Scientist: A tryptophan, with its broad aromatic face, lies among the helices at this site on a TPR repeat-containing protein from Burkholderia. The binder is a nanobody.

The target sequence is: MKLDPANRLALEATGIAAIRRNRPDAAVGIFEGMNRAYPDDAHVIANLAVAYRRTGRIDDAMQLYRRVKTLNPPLAQWLYDEELEGVATP

The starting nanobody is: QVQLVESGGGMVQPGGSLRLSCAASGFTFGNYSMSWVRRAPGKGPEWVSYIRGIGGSTIYADSVKGRFTISRDNAKNTLYLQMNSLKPEDTALYYCARYDRGRLGYLYYWGQGTQVTVSS

Modelled complex:
């Protein structure tokens, strides 16, 4: 089921706020739901990867990084540079 | 407040070269990854190149690999794009863009762009 645009923006903001408040566990739930609704949205995938990384789910984060790399190469490079360097090979 | 000002565009013949500059202010420039993005007439934005804030990682769109070089001078708060072997299809308005340092890859700031025209 696809969320309407206003709900997408609100959920994204809530998930980002959870990341910034060091609550990556809460962000996982939000971005997993968004990823189901918007499976090819590179920013949703990247934010979920950050949440997975911050909760210690490194293999899951790397799997998402590879998806982002296909969809939006500069966003993937940003994700690697800021979150994944030192924990996994791109 | 964040400001990005592009310059160095102009008209050049095919095979020619141009060097674009992007002057940054209102933030700690070296802390941010940057990209060049271009918009050809009647087209949507096309990403060109990316450079990491610190550490020097760079990547390029396939269409410009081997011809364009992104660089930065963090002491001068300036981003550069050296464009060699220019082709008519490189004609576009070129923008520099900043990534969000908050680790979310969200909220890009853009300048007003500098026009590059490659024609005989």
């Amino acid at each position: 089921m696809k969320l309407d645009p206003a709900n997408r923006l609100a959920l994204e903001a809530t998930g980002i706020a959870a990341i910034r408040r060091n609550r990556p566990d809460a962000a996982v739930g939000i971005f997993e739901g968004m990823n189901r609704a918007y499976p090819d949205d590179a920013h949703v995938i990247a934010n979920l990867a950050v949440a997975y990384r911050r909760t210690g789910r490194i293999d899951d984060a790397m799997q998402l990084y590879r998806r982002v790399k296909t969809l939006n190469p500069p966003l993937a490079q940003w994700l690697y540079d800021e979150e994944l360097e030192g924990v996994a090979t791109p | 407040q964040v400001q990005l000002v592009e310059s160095g565009g102009g008209m050049v013949q095919p095979g020619g070269s141009l060097r674009l500059s992007c002057a940054a202010s209102g933030f700690t420039f070296g802390n941010y990854s940057m990209s060049w993005v271009r918009r050809a007439p009647g087209k949507g934005p096309e990403w060109v190149s990316y450079i990491r804030g610190i550490g020097g990682s760079t990547i390029y769109a396939d269409s410009v690999k081997g011809r364009f070089t992104i660089s930065r001078d963090n002491a001068k708060n300036t981003l550069y794009l050296q464009m060699n072997s220019l082709k008519p299809e490189d004609t576009a308005l070129y923008y520099c863009a900043r990534y969000d340092r908050g680790r979310l890859g969200y909220l890009y700031y853009w300048g007003q762009g500098t026009q590059v025209t490659v024609s005989s």

How do they meet?

Colleague: The structures are computed, and each replacement's effect is judged from the predicted interface rather than measured. Numbering runs sequentially along each chain, without an antibody scheme.

That tryptophan, target Trp78, lies against binder Tyr50 in CDR2 and Tyr99 in CDR3. CDR2 also reaches the target's acidic Asp81 and Glu85, while CDR3 meets its Glu12, Ile16 and His43. Each trial builds on the best design so far and is compared with it.

Scientist: What about Tyr99→Asn, Gly105→Asn and Tyr106→Pro in CDR3?

Colleague: Tyr99 rests on target Trp78, the Gly105 backbone hydrogen-bonds to target His43, and Tyr106 contacts that histidine and Glu12. The variant comes out far behind in the prediction. It has no reliable placement, and the blame cannot be divided.

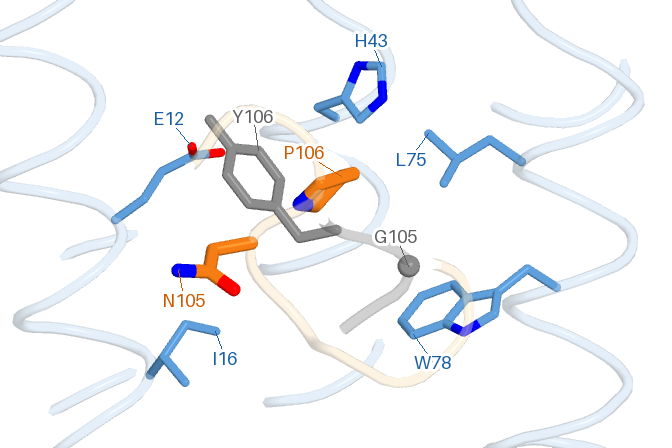
Tyr106→Pro and Gly105→Asn, old side chains gray and new ones orange, with target Glu12, His43 and Trp78 in blue. Only one of the repeated predictions is pictured each time, with dashes for its possible hydrogen bonds; the text counts only contacts that most of the models share.

Scientist: And Arg103→Gly, in the same loop?

Colleague: Arg103 has no lasting target contact. The replacement is predicted to be neutral and is not kept. Glycine grazes target Val50, Arg54, Trp78 and Glu83, and binder Tyr106 gains contacts with target Ile16 and Asn47, so added contacts need not mean improvement.

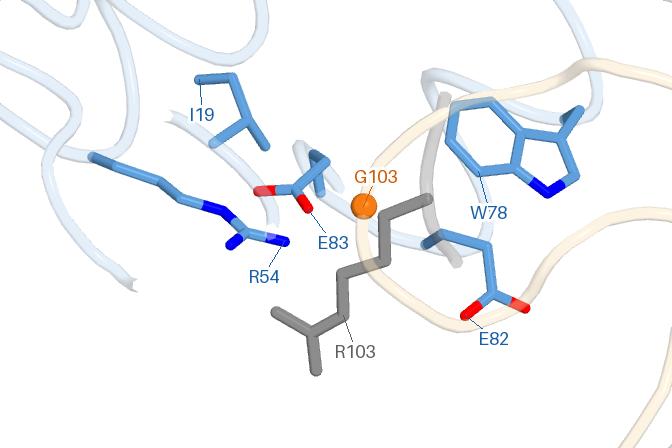
Arg103→Gly with target Arg54, Trp78 and Glu83.

Scientist: How do Arg52→Leu, Leu104→Ile and Tyr106→Thr fare together?

Colleague: Arg52, in CDR2, forms salt bridges with target Asp81 and Glu85. Leu104 meets target Ile16, and Tyr106 meets target Glu12 and His43. The combination is predicted to weaken binding greatly. No dependable complex emerges; lost charge pairing or altered packing could be responsible.

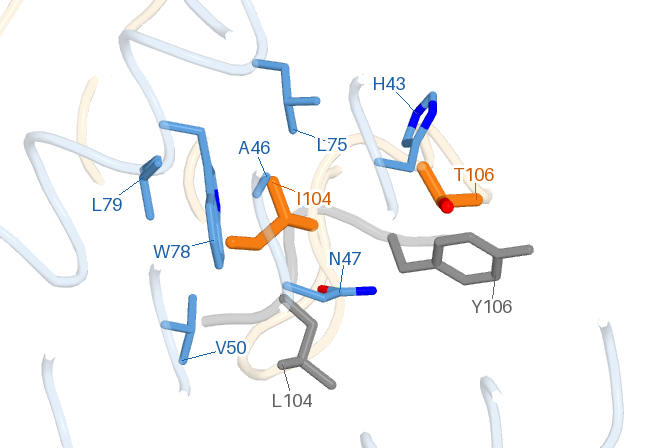
Leu104→Ile and Tyr106→Thr with target His43, Asn47 and Trp78.

Scientist: What does Tyr108→Ser do?

Colleague: This CDR3 tyrosine makes no consistent contact with the target. Serine comes out ahead in the prediction and is carried forward. It makes none either, but binder Tyr106 gains a hydrogen bond to target Arg8. Removing a bulky ring may let the loop settle differently.

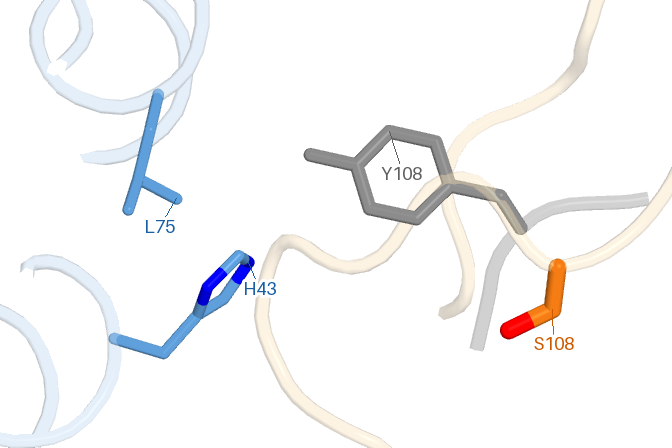
Tyr108→Ser with target His43 and Leu75.

Scientist: And Asp100→Ser?

Colleague: Asp100, also in CDR3, only brushes target Trp78. The replacement is predicted to be harmful and is dropped. Serine has no persistent contact, though losing so faint a touch hardly explains the result.

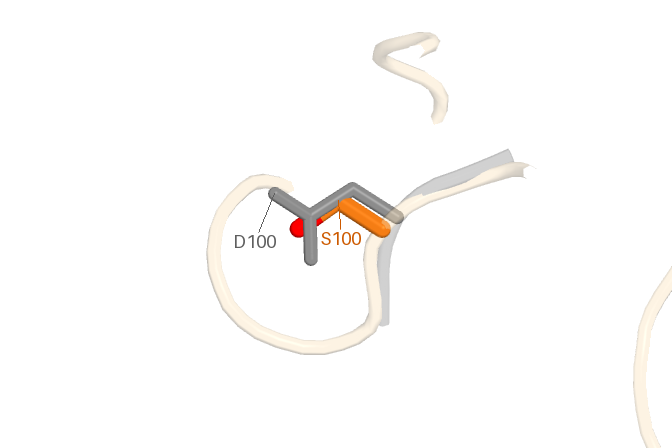
Asp100→Ser, with no target residue near enough to draw.

Scientist: What happens with Arg52→Leu alone?

Colleague: Besides its salt bridges, Arg52 lies against target Asp81 and hydrogen-bonds to its backbone. Leucine is predicted to be severely deleterious. The binder's placement becomes uncertain, probably because a hydrocarbon side chain offers this acidic patch neither positive charge nor hydrogen bonds.

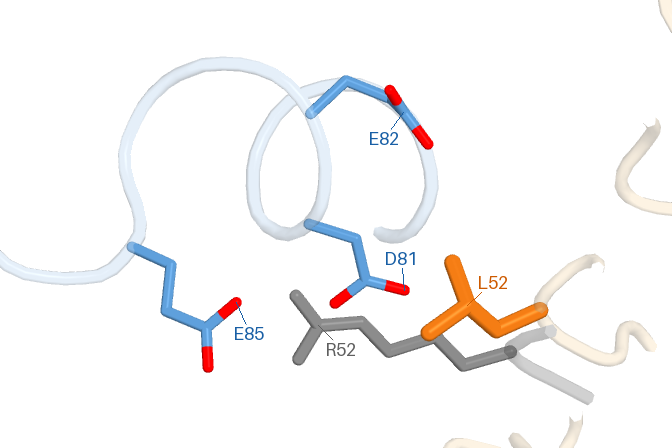
Arg52→Leu with target Asp81, Glu82 and Glu85.

Scientist: And Tyr106→Pro by itself?

Colleague: Tyr106 now hydrogen-bonds to target Arg8 and Glu12, and presses against Glu12 and His43. Proline comes out far behind in the prediction, with no convincing bound arrangement. It probably lacks the reach and polar tip for those contacts, and may constrain the loop's backbone.

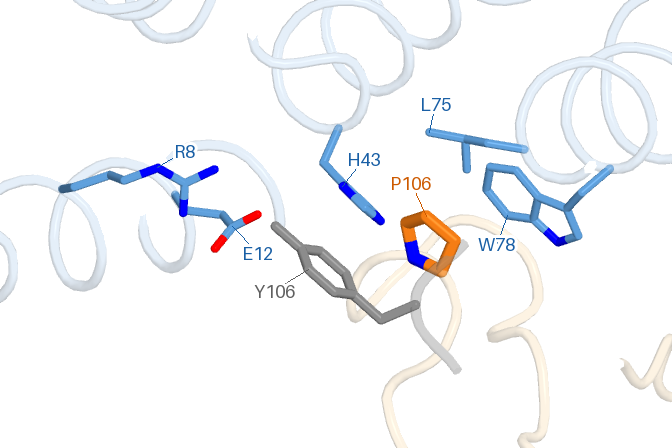
Tyr106→Pro with target Arg8, Glu12 and His43.

Scientist: What about Asp100→Ser, Gly102→Ile and Tyr106→Arg, all in CDR3?

Colleague: Asp100 skims target Trp78, Gly102 skims target Ile16 and Arg20, and Tyr106 engages target Arg8, Glu12 and His43. The set is predicted to strengthen binding and becomes the best design so far.

Arg106 forms a salt bridge with target Glu12 and rests on His43, despite the like charge of nearby Arg8. Ile102 leans on target Arg20, while Ser100 grazes target Trp78. Binder Leu104 regains packing against target Ile16, but Gly105 loses its hydrogen bond to target His43. Charge pairing and added packing may outweigh the costs, though no single replacement can take the credit.

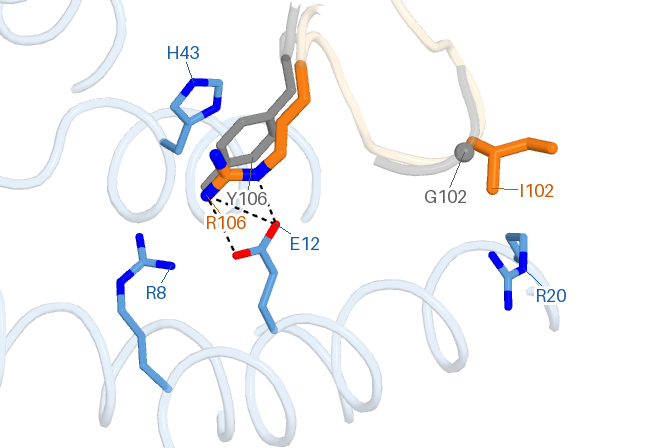
Tyr106→Arg and Gly102→Ile with target Arg8, Glu12, Arg20 and His43.

Scientist: How does Arg52→Leu fare with Leu104→Ile?

Colleague: Arg52 still pairs with target Asp81 and Glu85, and Leu104 now nestles against target Ile16, Asn47 and Trp78. The pair is predicted to be very harmful, leaving no trustworthy placement. Losing the arginine could be enough, judging by its separate trial.

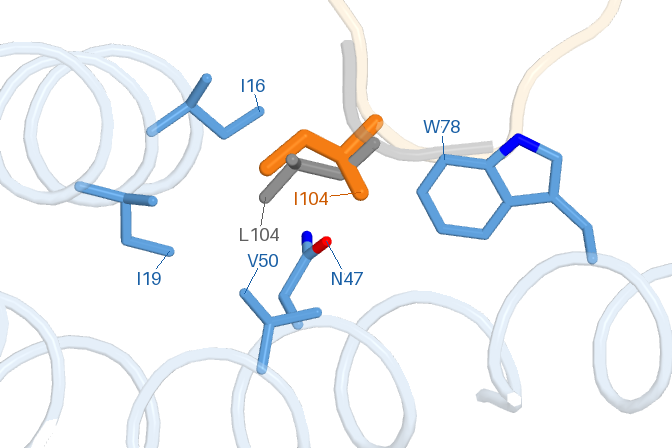
Leu104→Ile with target Ile16, Asn47 and Trp78.

Scientist: And Arg106→Lys?

Colleague: Arg106 pairs with target Glu12 and lies against His43, close to Arg8. Lysine is predicted to weaken binding sharply. It keeps the same contacts, so they do not explain the drop. Arginine's flat guanidinium group may fit better than lysine's compact amine; positive charge alone seems insufficient.

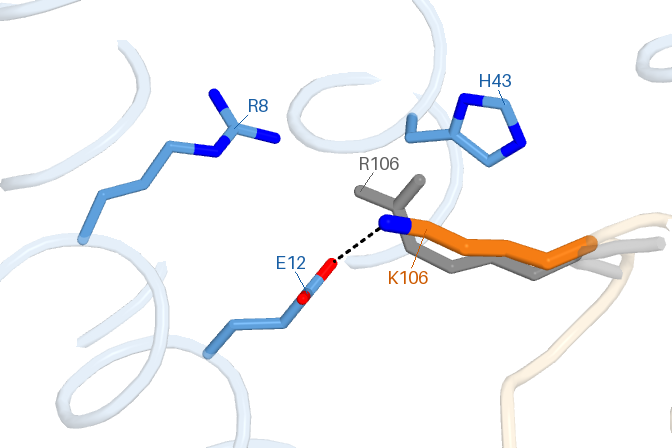
Arg106→Lys with target Arg8, Glu12 and His43.

Scientist: What does Leu104→Ile do on its own?

Colleague: Leucine touches target Ile16, Asn47 and Trp78. Its isomer comes out far behind in the prediction. Isoleucine retains only the Ile16 packing, and binder Tyr50 loses its packing against target Pro74. Branching closer to the backbone probably suits this space poorly, despite similar size and hydrophobicity.

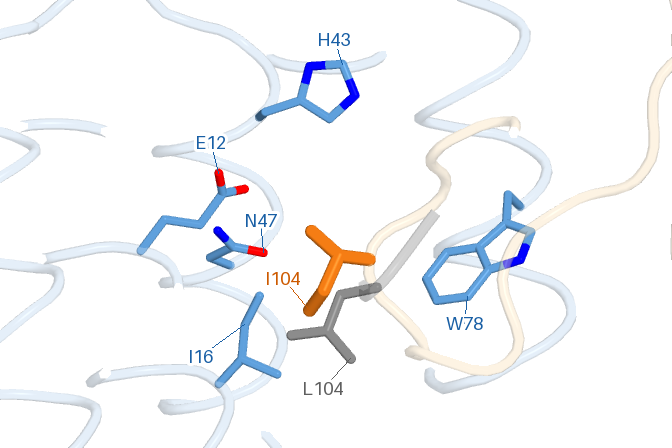
Leu104→Ile with target Ile16, His43, Asn47 and Trp78.

Scientist: What about Ile54→Asn in CDR2?

Colleague: Ile54 has no regular partner on the target. Asparagine is predicted to be beneficial and is kept. It also lacks a partner, but binder Ser57 now sits against target Gln77 and hydrogen-bonds to Asp81. The gain may come indirectly, through the loop's shape.

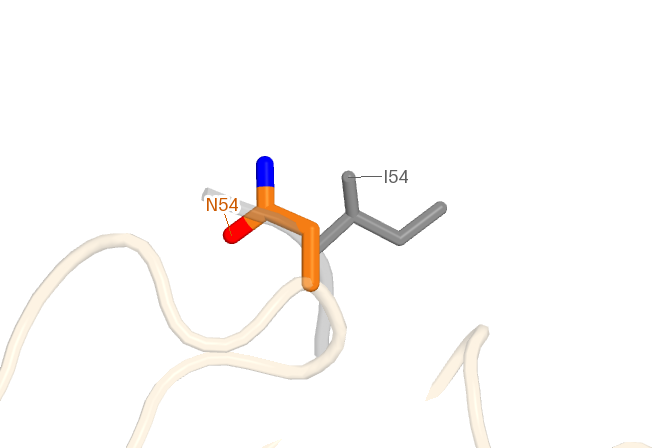
Ile54→Asn, with no target residue close enough to show.

Scientist: And Tyr50→Asp, Leu104→Ile and Arg106→Leu?

Colleague: Tyr50 lies against target Pro74, Gln77 and Trp78 and hydrogen-bonds to Asp81. Leu104 meets target Ile16, Asn47 and Trp78, and Arg106 meets target Glu12 and His43. The set is predicted to be highly deleterious, with no credible complex. Isoleucine is already unfavorable alone; putting negative charge near target Asp81 and removing the Glu12 salt bridge may compound that.

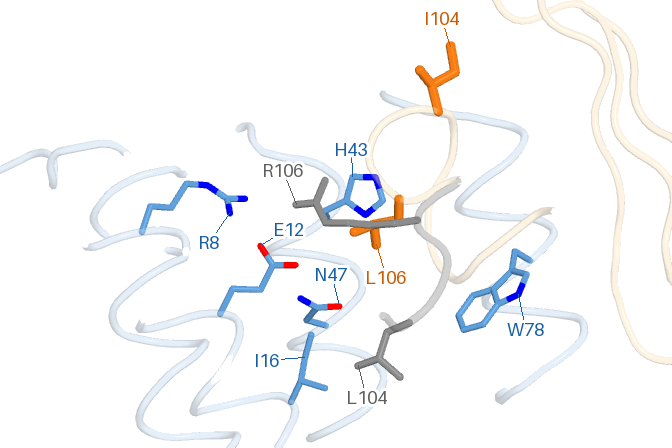
Arg106→Leu and Leu104→Ile, overlaid on the earlier design's pose, with target Glu12, Ile16, His43 and Trp78.

Scientist: How about Tyr50→Asn, Ser57→Asp and Arg106→Asn?

Colleague: Tyr50 and Ser57 both touch target Gln77 and hydrogen-bond to Asp81, while Arg106 pairs with target Glu12. In the prediction, this variant comes out far behind, and its position is unresolved. The shorter asparagines may miss their partners, and Asp57 may repel target Asp81, but these effects are not separated.

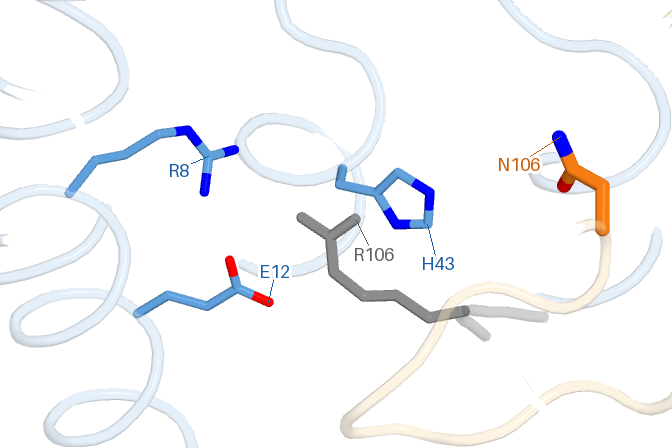
Arg106→Asn, overlaid on the earlier design's pose, with target Arg8, Glu12 and His43.

Scientist: What do Arg101→Lys and Ser108→Asp do in CDR3?

Colleague: Arg101 has a salt bridge with target Glu82, and Ser108 has no stable contact. Together the replacements are predicted to be helpful, and both are carried forward. Lys101 only brushes target Trp78 and Glu82, and Asp108 finds no lasting partner. With a salt bridge gone, the contacts do not explain the gain.

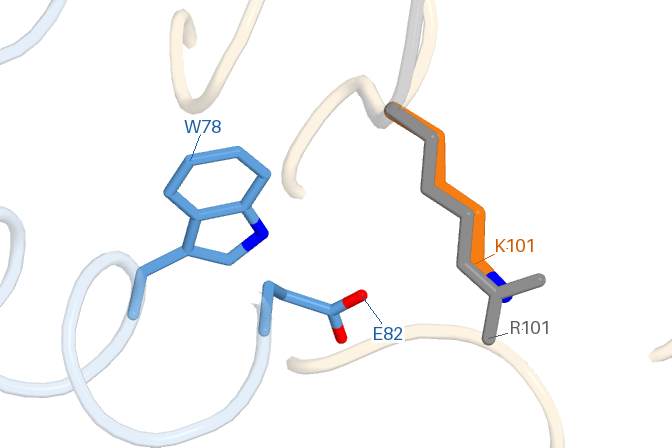
Arg101→Lys with target Trp78 and Glu82.

Scientist: And Tyr50→Trp?

Colleague: The tyrosine fits against target Pro74, Gln77 and Trp78 while hydrogen-bonding to Asp81. Tryptophan is predicted to weaken binding greatly, and the binder cannot be placed with confidence. Though aromatic, it is bulkier and lacks the hydroxyl, so it probably cannot match both the packing and the hydrogen bond.

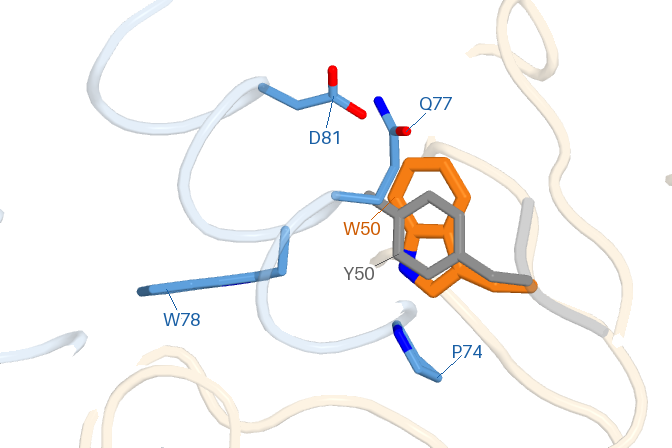
Tyr50→Trp with target Pro74, Gln77, Trp78 and Asp81.

Scientist: What about Tyr50→Leu with Leu104→Tyr?

Colleague: Tyr50 has those same partners, and Leu104 now rests on target Ile16 and Trp78. The pair is predicted to be very harmful, with no reliable arrangement. Leucine gives up the ring and hydroxyl at position 50, and tyrosine may crowd position 104; either could contribute.

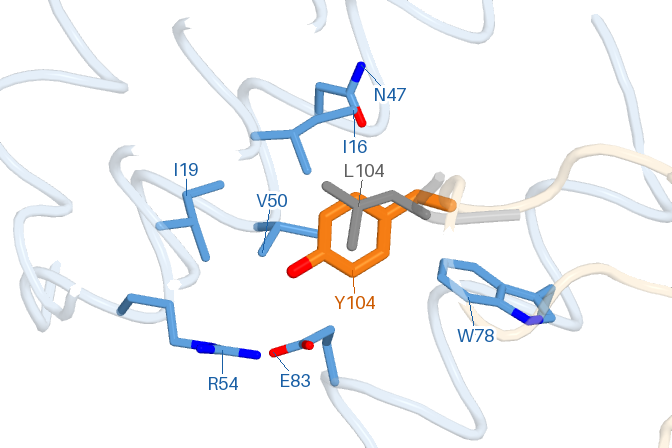
Leu104→Tyr with target Ile16, Ile19, Asn47 and Trp78.

Scientist: Which variant ranks highest overall?

Colleague: The one carrying Ile54→Asn, Asp100→Ser, Arg101→Lys, Gly102→Ile, Tyr106→Arg and Tyr108→Asp. It comes out far ahead of the start in the prediction, with a confidently modelled interface.

Its sequence is: QVQLVESGGGMVQPGGSLRLSCAASGFTFGNYSMSWVRRAPGKGPEWVSYIRGNGGSTIYADSVKGRFTISRDNAKNTLYLQMNSLKPEDTALYYCARYSKIRLGRLDYWGQGTQVTVSS

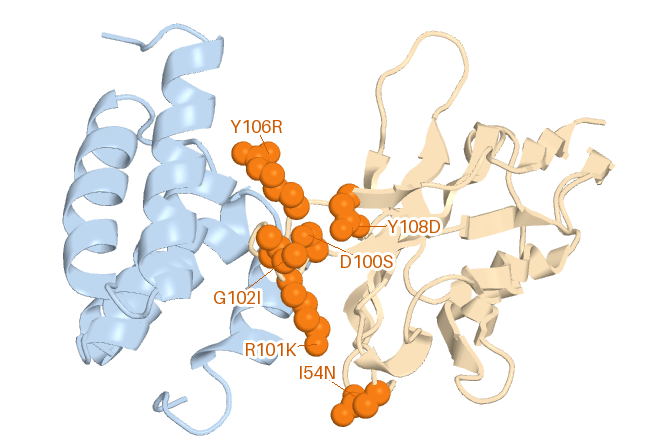
The final complex, target pale blue and binder pale orange, with side chains that differ from the start as orange spheres.

Scientist: So what does this target want from a binder?

Colleague: In CDR2, the predictions favor hydrogen-bond donors around target Asp81: Tyr50, whose ring also meets target Pro74, Gln77 and Trp78; Arg52, whose charge also pairs with target Glu85; and small, polar Ser57. Binder Ile59 and framework Trp47 add nonpolar packing around target Pro74, though neither is varied.

In CDR3, they favor leucine at 104 against target Ile16 and Trp78, and a long side chain at 106 reaching target Glu12 and His43. Tyrosine serves there, as does arginine, which ranks higher in combination with Ser100 and Ile102. Aromatic Tyr99 stays against target Trp78, though it is never varied alone. At binder positions 54 and 108, outside the direct contacts, they favor small polar residues.

The predictions argue against leucine at 52, tryptophan at 50, isoleucine at 104, and proline or lysine at 106. Even conservative replacements can be costly at these positions, where the target appears to need a particular shape as well as matching chemistry.